# Exploring the interface between a minibinder and NADH oxidoreductase Hcr

The target, from the bacterial NADH oxidoreductase Hcr: MSSPTLTFNKAPIVLLRGEPLLLYTTEHRTLLAALEARKVSIFSECRSGFCGACKTRVRSGAVTYLTTPLAELQADECLPCCCVPTEDLDLDLSSEGADMPLLRVKHLA

The starting binder, a helical protein of 87 residues: SRERRLRKLARMFGGPESSYEAAQLALIMVEEGFSVEEVAREAVKQLSEKELRRLIKDLREYIEEERPSPEEASALREFINKIKELA

Predicted complex (target, then binder):
Amino acid sequence: MSSPTLTFNKAPIVLLRGEPLLLYTTEHRTLLAALEARKVSIFSECRSGFCGACKTRVRSGAVTYLTTPLAELQADECLPCCCVPTEDLDLDLSSEGADMPLLRVKHLA
Amino acid sequence: SRERRLRKLARMFGGPESSYEAAQLALIMVEEGFSVEEVAREAVKQLSEKELRRLIKDLREYIEEERPSPEEASALREFINKIKELA
Repeated sequence: MSSPTLTFNKAPIVLLRGEPLLLYTTEHRTLLAALEARKVSIFSECRSGFCGACKTRVRSGAVTYLTTPLAELQADECLPCCCVPTEDLDLDLSSEGADMPLLRVKHLA
Repeated sequence: SRERRLRKLARMFGGPESSYEAAQLALIMVEEGFSVEEVAREAVKQLSEKELRRLIKDLREYIEEERPSPEEASALREFINKIKELA
């Protein structure tokens, strides 16, 4: 049996340090909003890209900005408060306390 | 590895907040080359009965409300059927 190529609009997968967290859809206007809906801990202050407080390291993937960020960014950084992913996006953020897709029991040894 | 990715993606079936997200995840896994059967087996393995019932409900809702292509709907119905068979 084959796996046919489907023609739907593929939602980007957002991962935290390689662990799948969510599919980004337009239900949330920004990457930050989607992350906060899953209770990911992330700093934000201005929520408009002005201050850079939400600056987050990108392990892989790309974003596009809804407004031009004013903060200085390295090539491997993004501002979730004012961007959305354009492909699968792996962020260097802790998943501790987040609503990861499965309700598995967390074992701390 | 392919098996590790299958396991990681399948656990996301416990997280979608909408029928659109649930269906997108299933279709994405098929597009990545996983068979419907492999995806269903892993979902049944990882999800609780409550989560599986919600997943089935969400997928049926998507098919009825979003009217996906015949090919997409067929894959989703097969996924639902396989989950019910294995659960």

The site combines a target loop running from Pro4 to Ala11 with strand residues including Ile13, Pro20, Leu22 and Leu23. The target's Glu19, Glu27 and Arg38 add charge, and the binder meets this surface mainly with its first two helices.

All structures and changes in binding here come from computation, not experiment. Each mutant is built on and compared with the current lead, the best design so far.

## Histidine in place of Arg5

Arg5, in the binder's first helix, only grazes target Ile13 and Asp88. The substitution is predicted to be neutral, and the starting design stays. His5 finds no lasting partner, suggesting that this position contributes little.

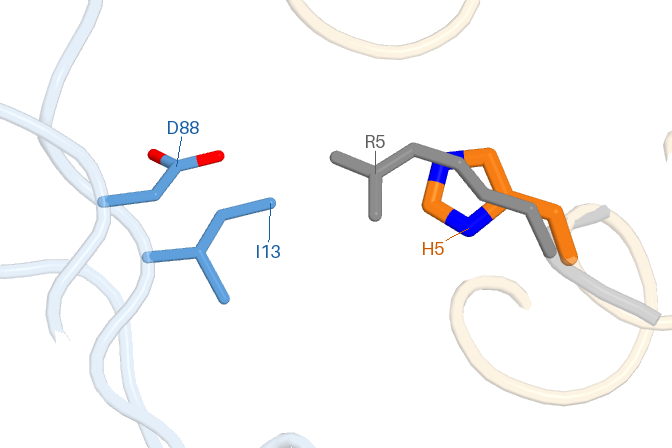
Histidine in place of Arg5 near target Ile13 and Asp88, with the old side chain gray, the new one orange and target residues blue. Throughout, dashed lines are the polar contacts of just the one model drawn; only those that persist from model to model count as bonds in the text.

## Tryptophan in place of Arg11

Arg11, also in the first helix, forms a salt bridge with target Glu19 and rests against target Leu102. This mutant underperforms in silico and is dropped. It cannot be placed reliably on the target, so blaming the missing charge or the bulky ring is guesswork.

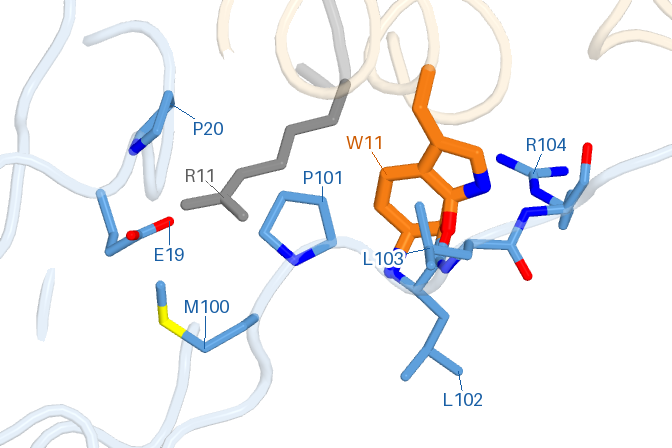
Tryptophan in place of Arg11, with target Glu19, Leu102 and Leu103.

## Tyrosine in place of Lys8, tryptophan in place of Leu27

Binder Lys8 pairs with target Glu19 and contacts target Gly18 and Pro20, while second-helix Leu27 lies against target Leu6 and Phe8. Predicted binding is weaker, and neither change is kept. No dependable bound structure emerges; a lost salt bridge or crowding at the loop could be responsible.

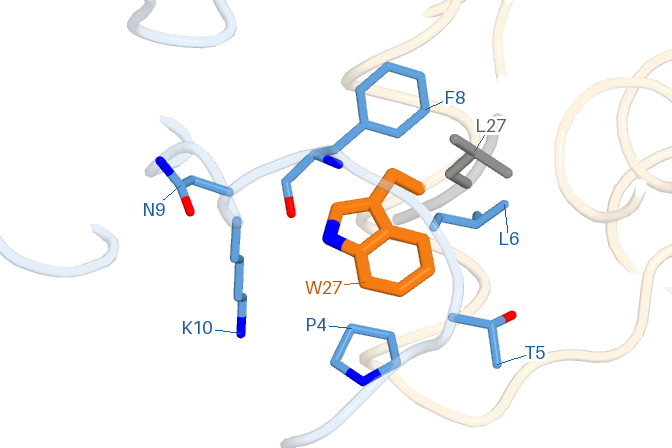
Tryptophan in place of Leu27, with target Leu6 and Phe8.

## Methionine in place of Arg11, asparagine in place of Gln24

Binder Arg11 pairs with target Glu19. Gln24, in the second helix, touches target Phe8 and hydrogen-bonds to the target backbone at Asn9 and Ala11. The mutant is predicted to bind far more tightly and becomes the current lead.

Met11 trades the salt bridge for nonpolar contact with target Leu102 and Leu103. Asn24 keeps both backbone bonds and adds packing against target Ala11, while binder Val30 and Glu72 gain contacts along the same loop. The shorter amide may seat the loop more snugly, though either substitution could drive the gain.

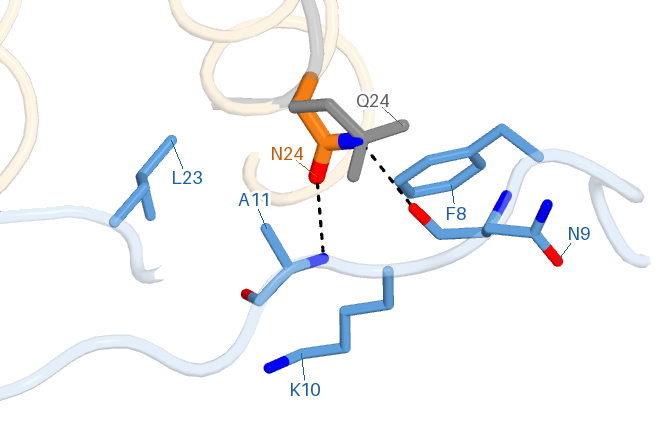
Asparagine in place of Gln24, with target Phe8, Asn9 and Ala11.

## Aspartate in place of Asn24

Binder Asn24 bonds to the backbone of target Asn9 and Ala11. This substitution is predicted to be strongly deleterious, so asparagine stays. The bound arrangement is uncertain, but chemistry suggests a reason: aspartate has almost the same shape, yet carries a charge and cannot donate a hydrogen bond to a backbone carbonyl.

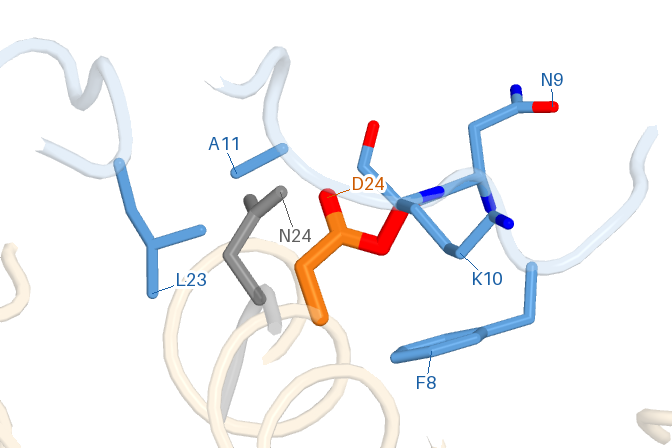
Aspartate in place of Asn24, with target Asn9 and Ala11.

## Aspartate in place of Glu21, lysine in place of Leu25, leucine in place of Lys45

Binder Glu21 rests on target Thr25, near the similarly charged target Glu27. Binder Leu25 and Lys45 brush target Leu23 and Lys106, respectively. Predicted binding is much weaker, and the mutant is discarded. It has no reliable placement, though a charge beside the target's nonpolar Leu23 is one plausible cost.

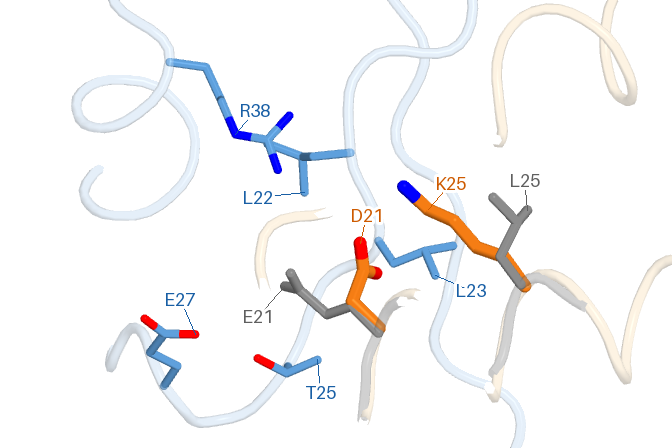
Aspartate in place of Glu21 and lysine in place of Leu25, overlaid on the earlier design's pose near target Leu23, Thr25 and Glu27.

## Proline in place of Glu51, aspartate in place of Glu72

Fourth-helix Glu51 forms a salt bridge with target Arg104. Fifth-helix Glu72 lies along target Leu6 to Phe8, hydrogen-bonding to that stretch. The pair is predicted to weaken binding greatly and is rejected.

Neither new residue holds a contact. Aspartate may be too short to reach the loop, and proline may disturb its helix.

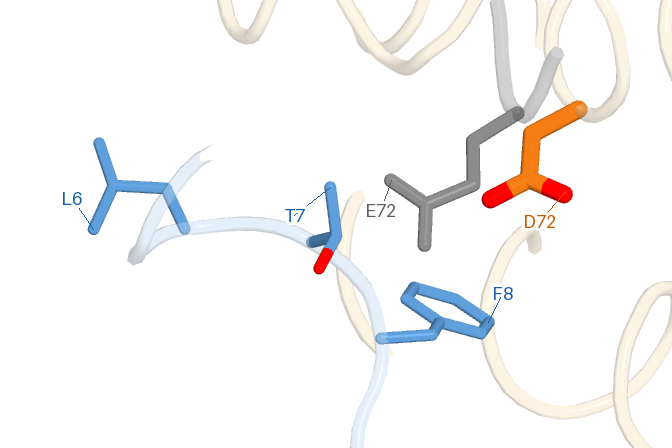
Aspartate in place of Glu72, with target Leu6, Thr7 and Phe8.

## Methionine in place of Glu17, asparagine in place of Glu31, isoleucine in place of Glu72

On the binder, loop residue Glu17 has no stable partner, Glu31 touches target Phe8, and Glu72 bonds to target Thr7 and Phe8. This mutant outperforms in silico and takes over as the current lead.

Met17 reaches target Leu23, and Asn31 both packs against target Leu6 and bonds to its backbone. Ile72 only skims the loop. The new contacts may outweigh the lost hydrogen bonds, but the three effects cannot be separated.

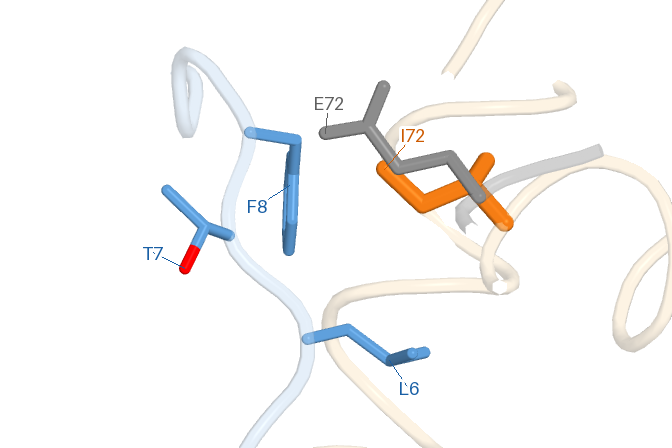
Isoleucine in place of Glu72, with target Leu6, Thr7 and Phe8.

## Isoleucine in place of both Leu9 and Val30

Binder Leu9 sits against target Pro20, and binder Val30 against target Leu6. Predicted binding is essentially unchanged, so the current lead stands. Ile9 keeps its contact and Ile30 makes a fainter one, consistent with tolerance for similar nonpolar side chains.

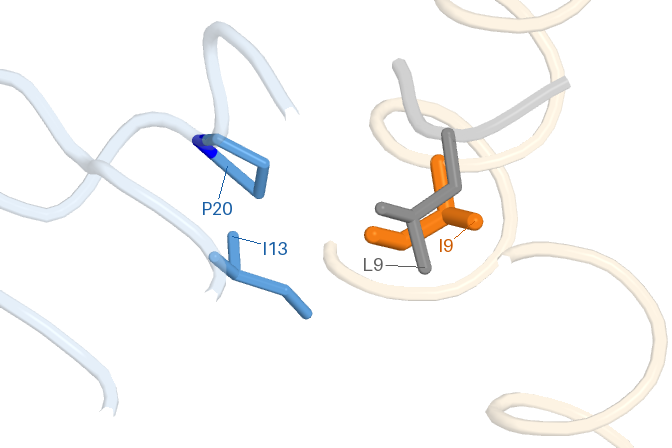
Isoleucine in place of Leu9, with target Ile13 and Pro20.

## Valine in place of Pro16, glutamate in place of Tyr20, glutamine in place of Asn24

The backbone of binder Pro16 bonds to target Arg38. Binder Tyr20 rests on target Thr25 and, like Asn24, bonds to the target loop's backbone. The mutant is predicted to bind more weakly and is set aside.

Gln24 preserves asparagine's contacts, whereas Val16 and Glu20 disengage. Those losses may explain the result, although the longer amide could contribute.

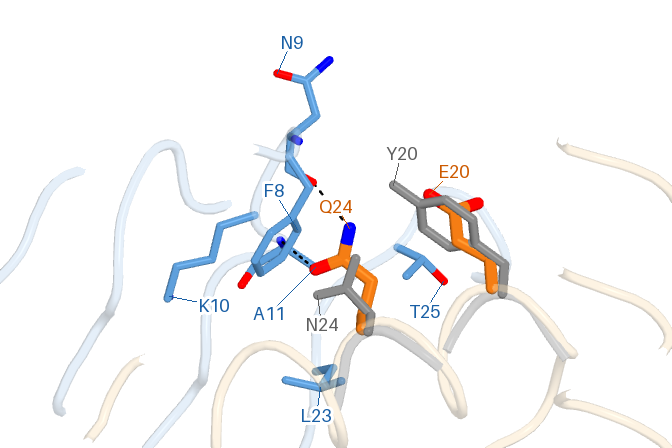
Glutamine in place of Asn24 and glutamate in place of Tyr20, with target Asn9, Ala11 and Thr25.

## Tyrosine in place of Arg4, leucine in place of Glu21

In the current lead, Arg4 forms a salt bridge with target Glu19, and Glu21 hydrogen-bonds to target Thr25. The substitutions are predicted to be highly deleterious and are not kept. No trustworthy complex results, but losing both polar interactions may cost more than is gained by easing repulsion from target Glu27.

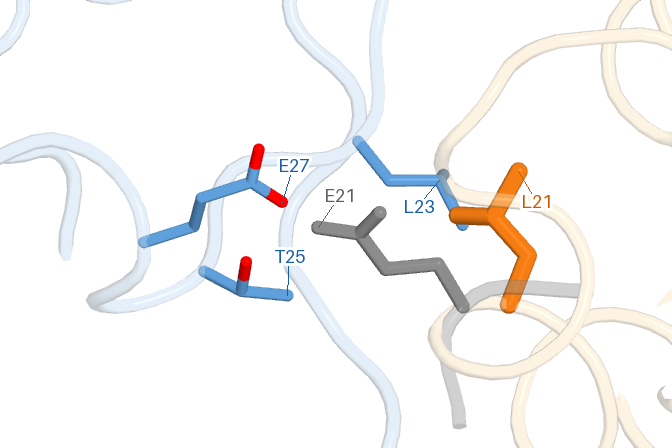
Leucine in place of Glu21, overlaid on the earlier design's pose near target Leu23, Thr25 and Glu27.

## Glutamate in place of Asn24, glutamine in place of Asn31

Both binder asparagines bond to the target backbone, the first at Asn9 and Ala11 and the second at Leu6. The mutant underperforms by a wide margin in silico and is dropped.

All these bonds vanish: Glu24 lies against target Leu23, and Gln31 merely grazes target Lys10. The loop probably needs suitably placed amides.

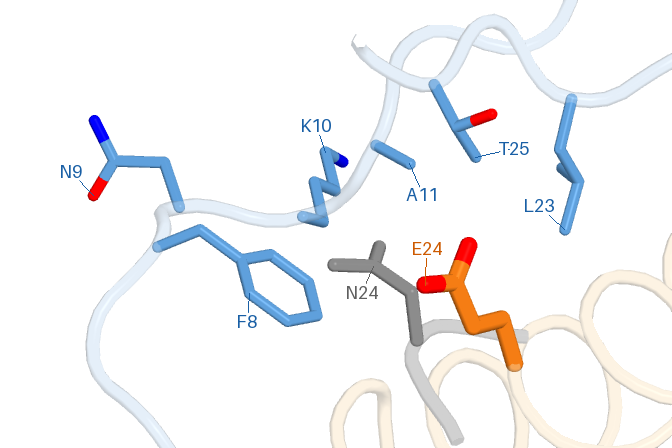
Glutamate in place of Asn24, with target Asn9, Ala11 and Leu23.

## Glutamate in place of Tyr20, arginine in place of Glu32

Binder Tyr20 engages target Asn9 and Thr25, while binder Glu32 scarcely reaches target Ile13. Predicted binding is far weaker, leaving the current lead in place. Without a credible bound model the cause is unclear, though both mutants carrying Glu20 lose ground, hinting that the tyrosine matters.

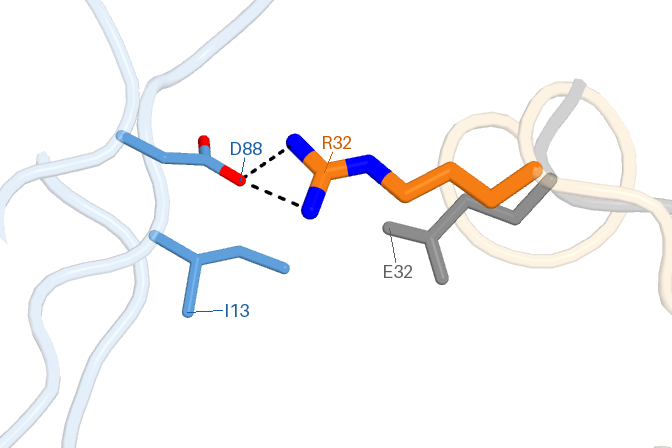
Arginine in place of Glu32, with target Ile13 and Asp88.

## Lysine in place of Leu9

Leu9, in the binder's first helix, contacts target Pro20. The substitution is predicted to be beneficial, and this mutant becomes the current lead.

Lys9 lies against both Ile13 and Pro20 of the target, and binder Asn24 and Leu25 replace Met17 and Ile28 against target Leu23. No new salt bridge appears, so lysine's long hydrocarbon stem may be what helps.

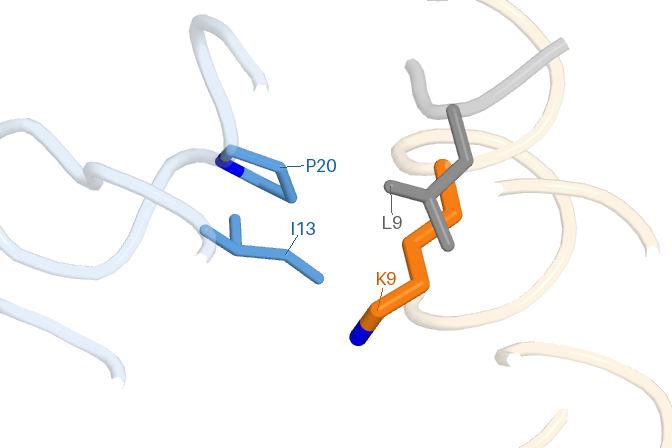
Lysine in place of Leu9, with target Ile13 and Pro20.

## Glutamate in place of Arg7, valine in place of Pro16, glutamine in place of Asn24

On the binder, Arg7 has no regular target contact, Pro16 engages target Arg38, and Asn24 touches both the target loop and target Leu23. The combination is predicted to weaken binding and is not carried forward.

Glu7 remains unengaged and Val16 loses the arginine. Gln24 retains the backbone bonds but misses the leucine. Either loss could account for the decline.

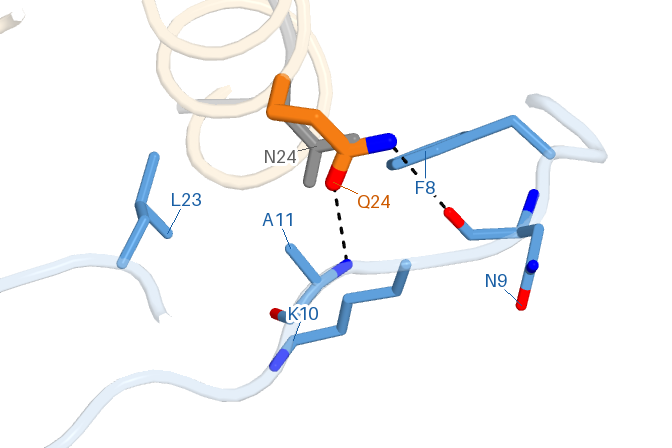
Glutamine in place of Asn24, with target Asn9, Ala11 and Leu23.

## Tryptophan in place of Lys8, tyrosine in place of Pro16, serine in place of Ile28

Binder Lys8 pairs with target Glu19, Pro16 meets target Arg38, and Ile28 nestles among target Phe8, Lys10 and Ile13. The mutant is predicted to bind much more weakly and is rejected.

Trp8 packs without a salt bridge, Tyr16 hardly reaches the arginine, and Ser28 retains only target Lys10. Polar and nonpolar losses probably add up.

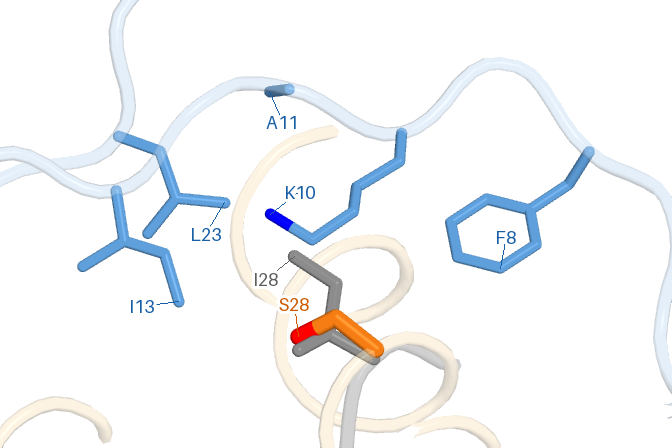
Serine in place of Ile28, with target Phe8, Lys10 and Ile13.

## Proline in place of Arg4, tyrosine in place of Leu25

Binder Arg4 now lacks a steady partner, while binder Leu25 rests on target Leu23. The pair is predicted to be severely deleterious and is discarded. Its placement is unresolved; proline might disrupt the first helix, or tyrosine might overfill the leucine's space.

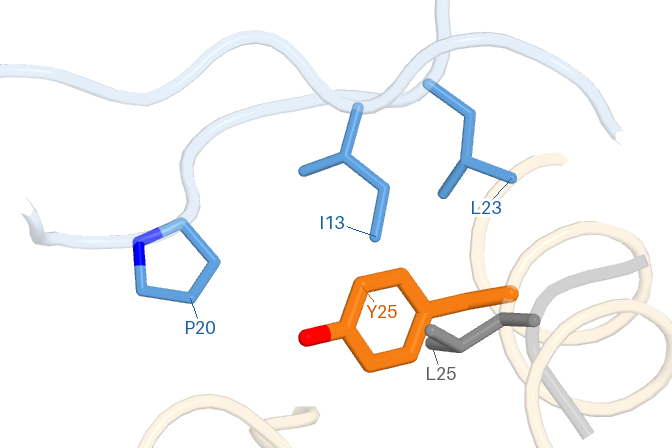
Tyrosine in place of Leu25, overlaid on the earlier design's pose near target Ile13, Pro20 and Leu23.

## Valine in place of Ile72

Binder Ile72 leans on target Leu6. Shortening it is predicted to be neutral, and isoleucine stays. Val72 only brushes target Leu6 and Thr7, which suggests that this packing adds little.

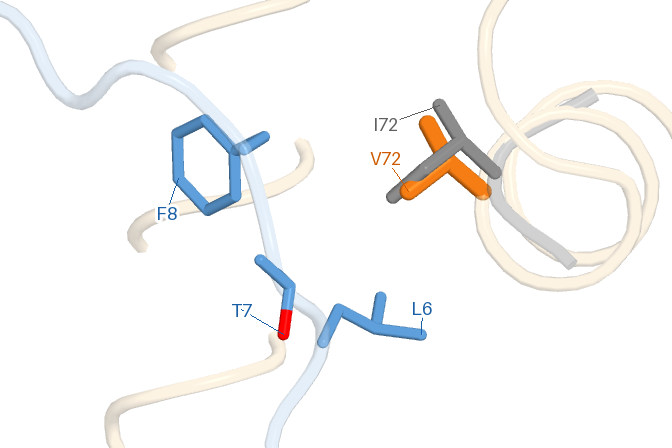
Valine in place of Ile72, with target Leu6, Thr7 and Phe8.

## What this target wants from a binder

The best design is the mutant that introduces Lys9, which also carries Met11, Met17, Asn24, Asn31 and Ile72. Its predicted binding is far stronger than that of the start, and its interface is modelled with confidence.

Its sequence: SRERRLRKKAMMFGGPMSSYEAANLALIMVNEGFSVEEVAREAVKQLSEKELRRLIKDLREYIEEERPSPEIASALREFINKIKELA

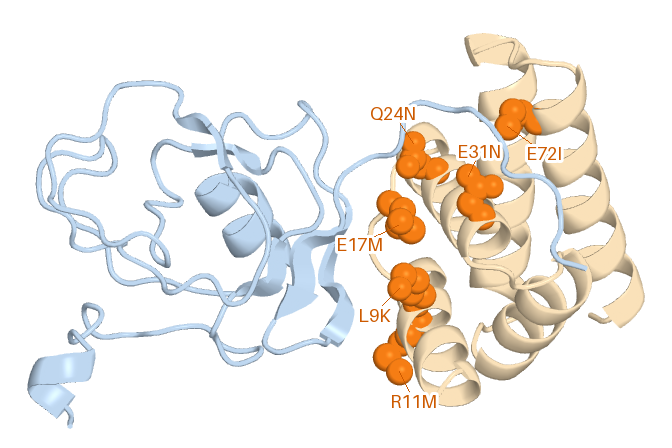
The final complex, with the target pale blue, the binder pale orange and side chains that differ from the start as orange spheres.

The predictions favor short, neutral amides that hydrogen-bond to the target loop's backbone, at binder positions 24 and, less certainly, 31. Around them, nonpolar Leu25, Leu27, Ile28 and Val30 cover the target's Leu6, Phe8, Ile13 and Leu23. Binder Tyr20 and Glu21 supply hydrogen bonds to target Asn9 and Thr25, and Pro16 offers its backbone to target Arg38.

In the first helix, the favored pattern is a positive Lys8 opposite target Glu19, with long side chains at 9 and 12 lying against target Pro20. Binder Met11 and Met17 arrive alongside other substitutions and hold no steady contact in the final model, so their own value is uncertain. Position 72 accepts isoleucine or valine.

The clearest thing to avoid is an acidic residue at position 24. Evidence from combined substitutions also argues against glutamate at 20, charged or aromatic residues at 25, aromatics at 8, a small polar residue at 28, proline in the helices, and replacing Pro16 or Glu21.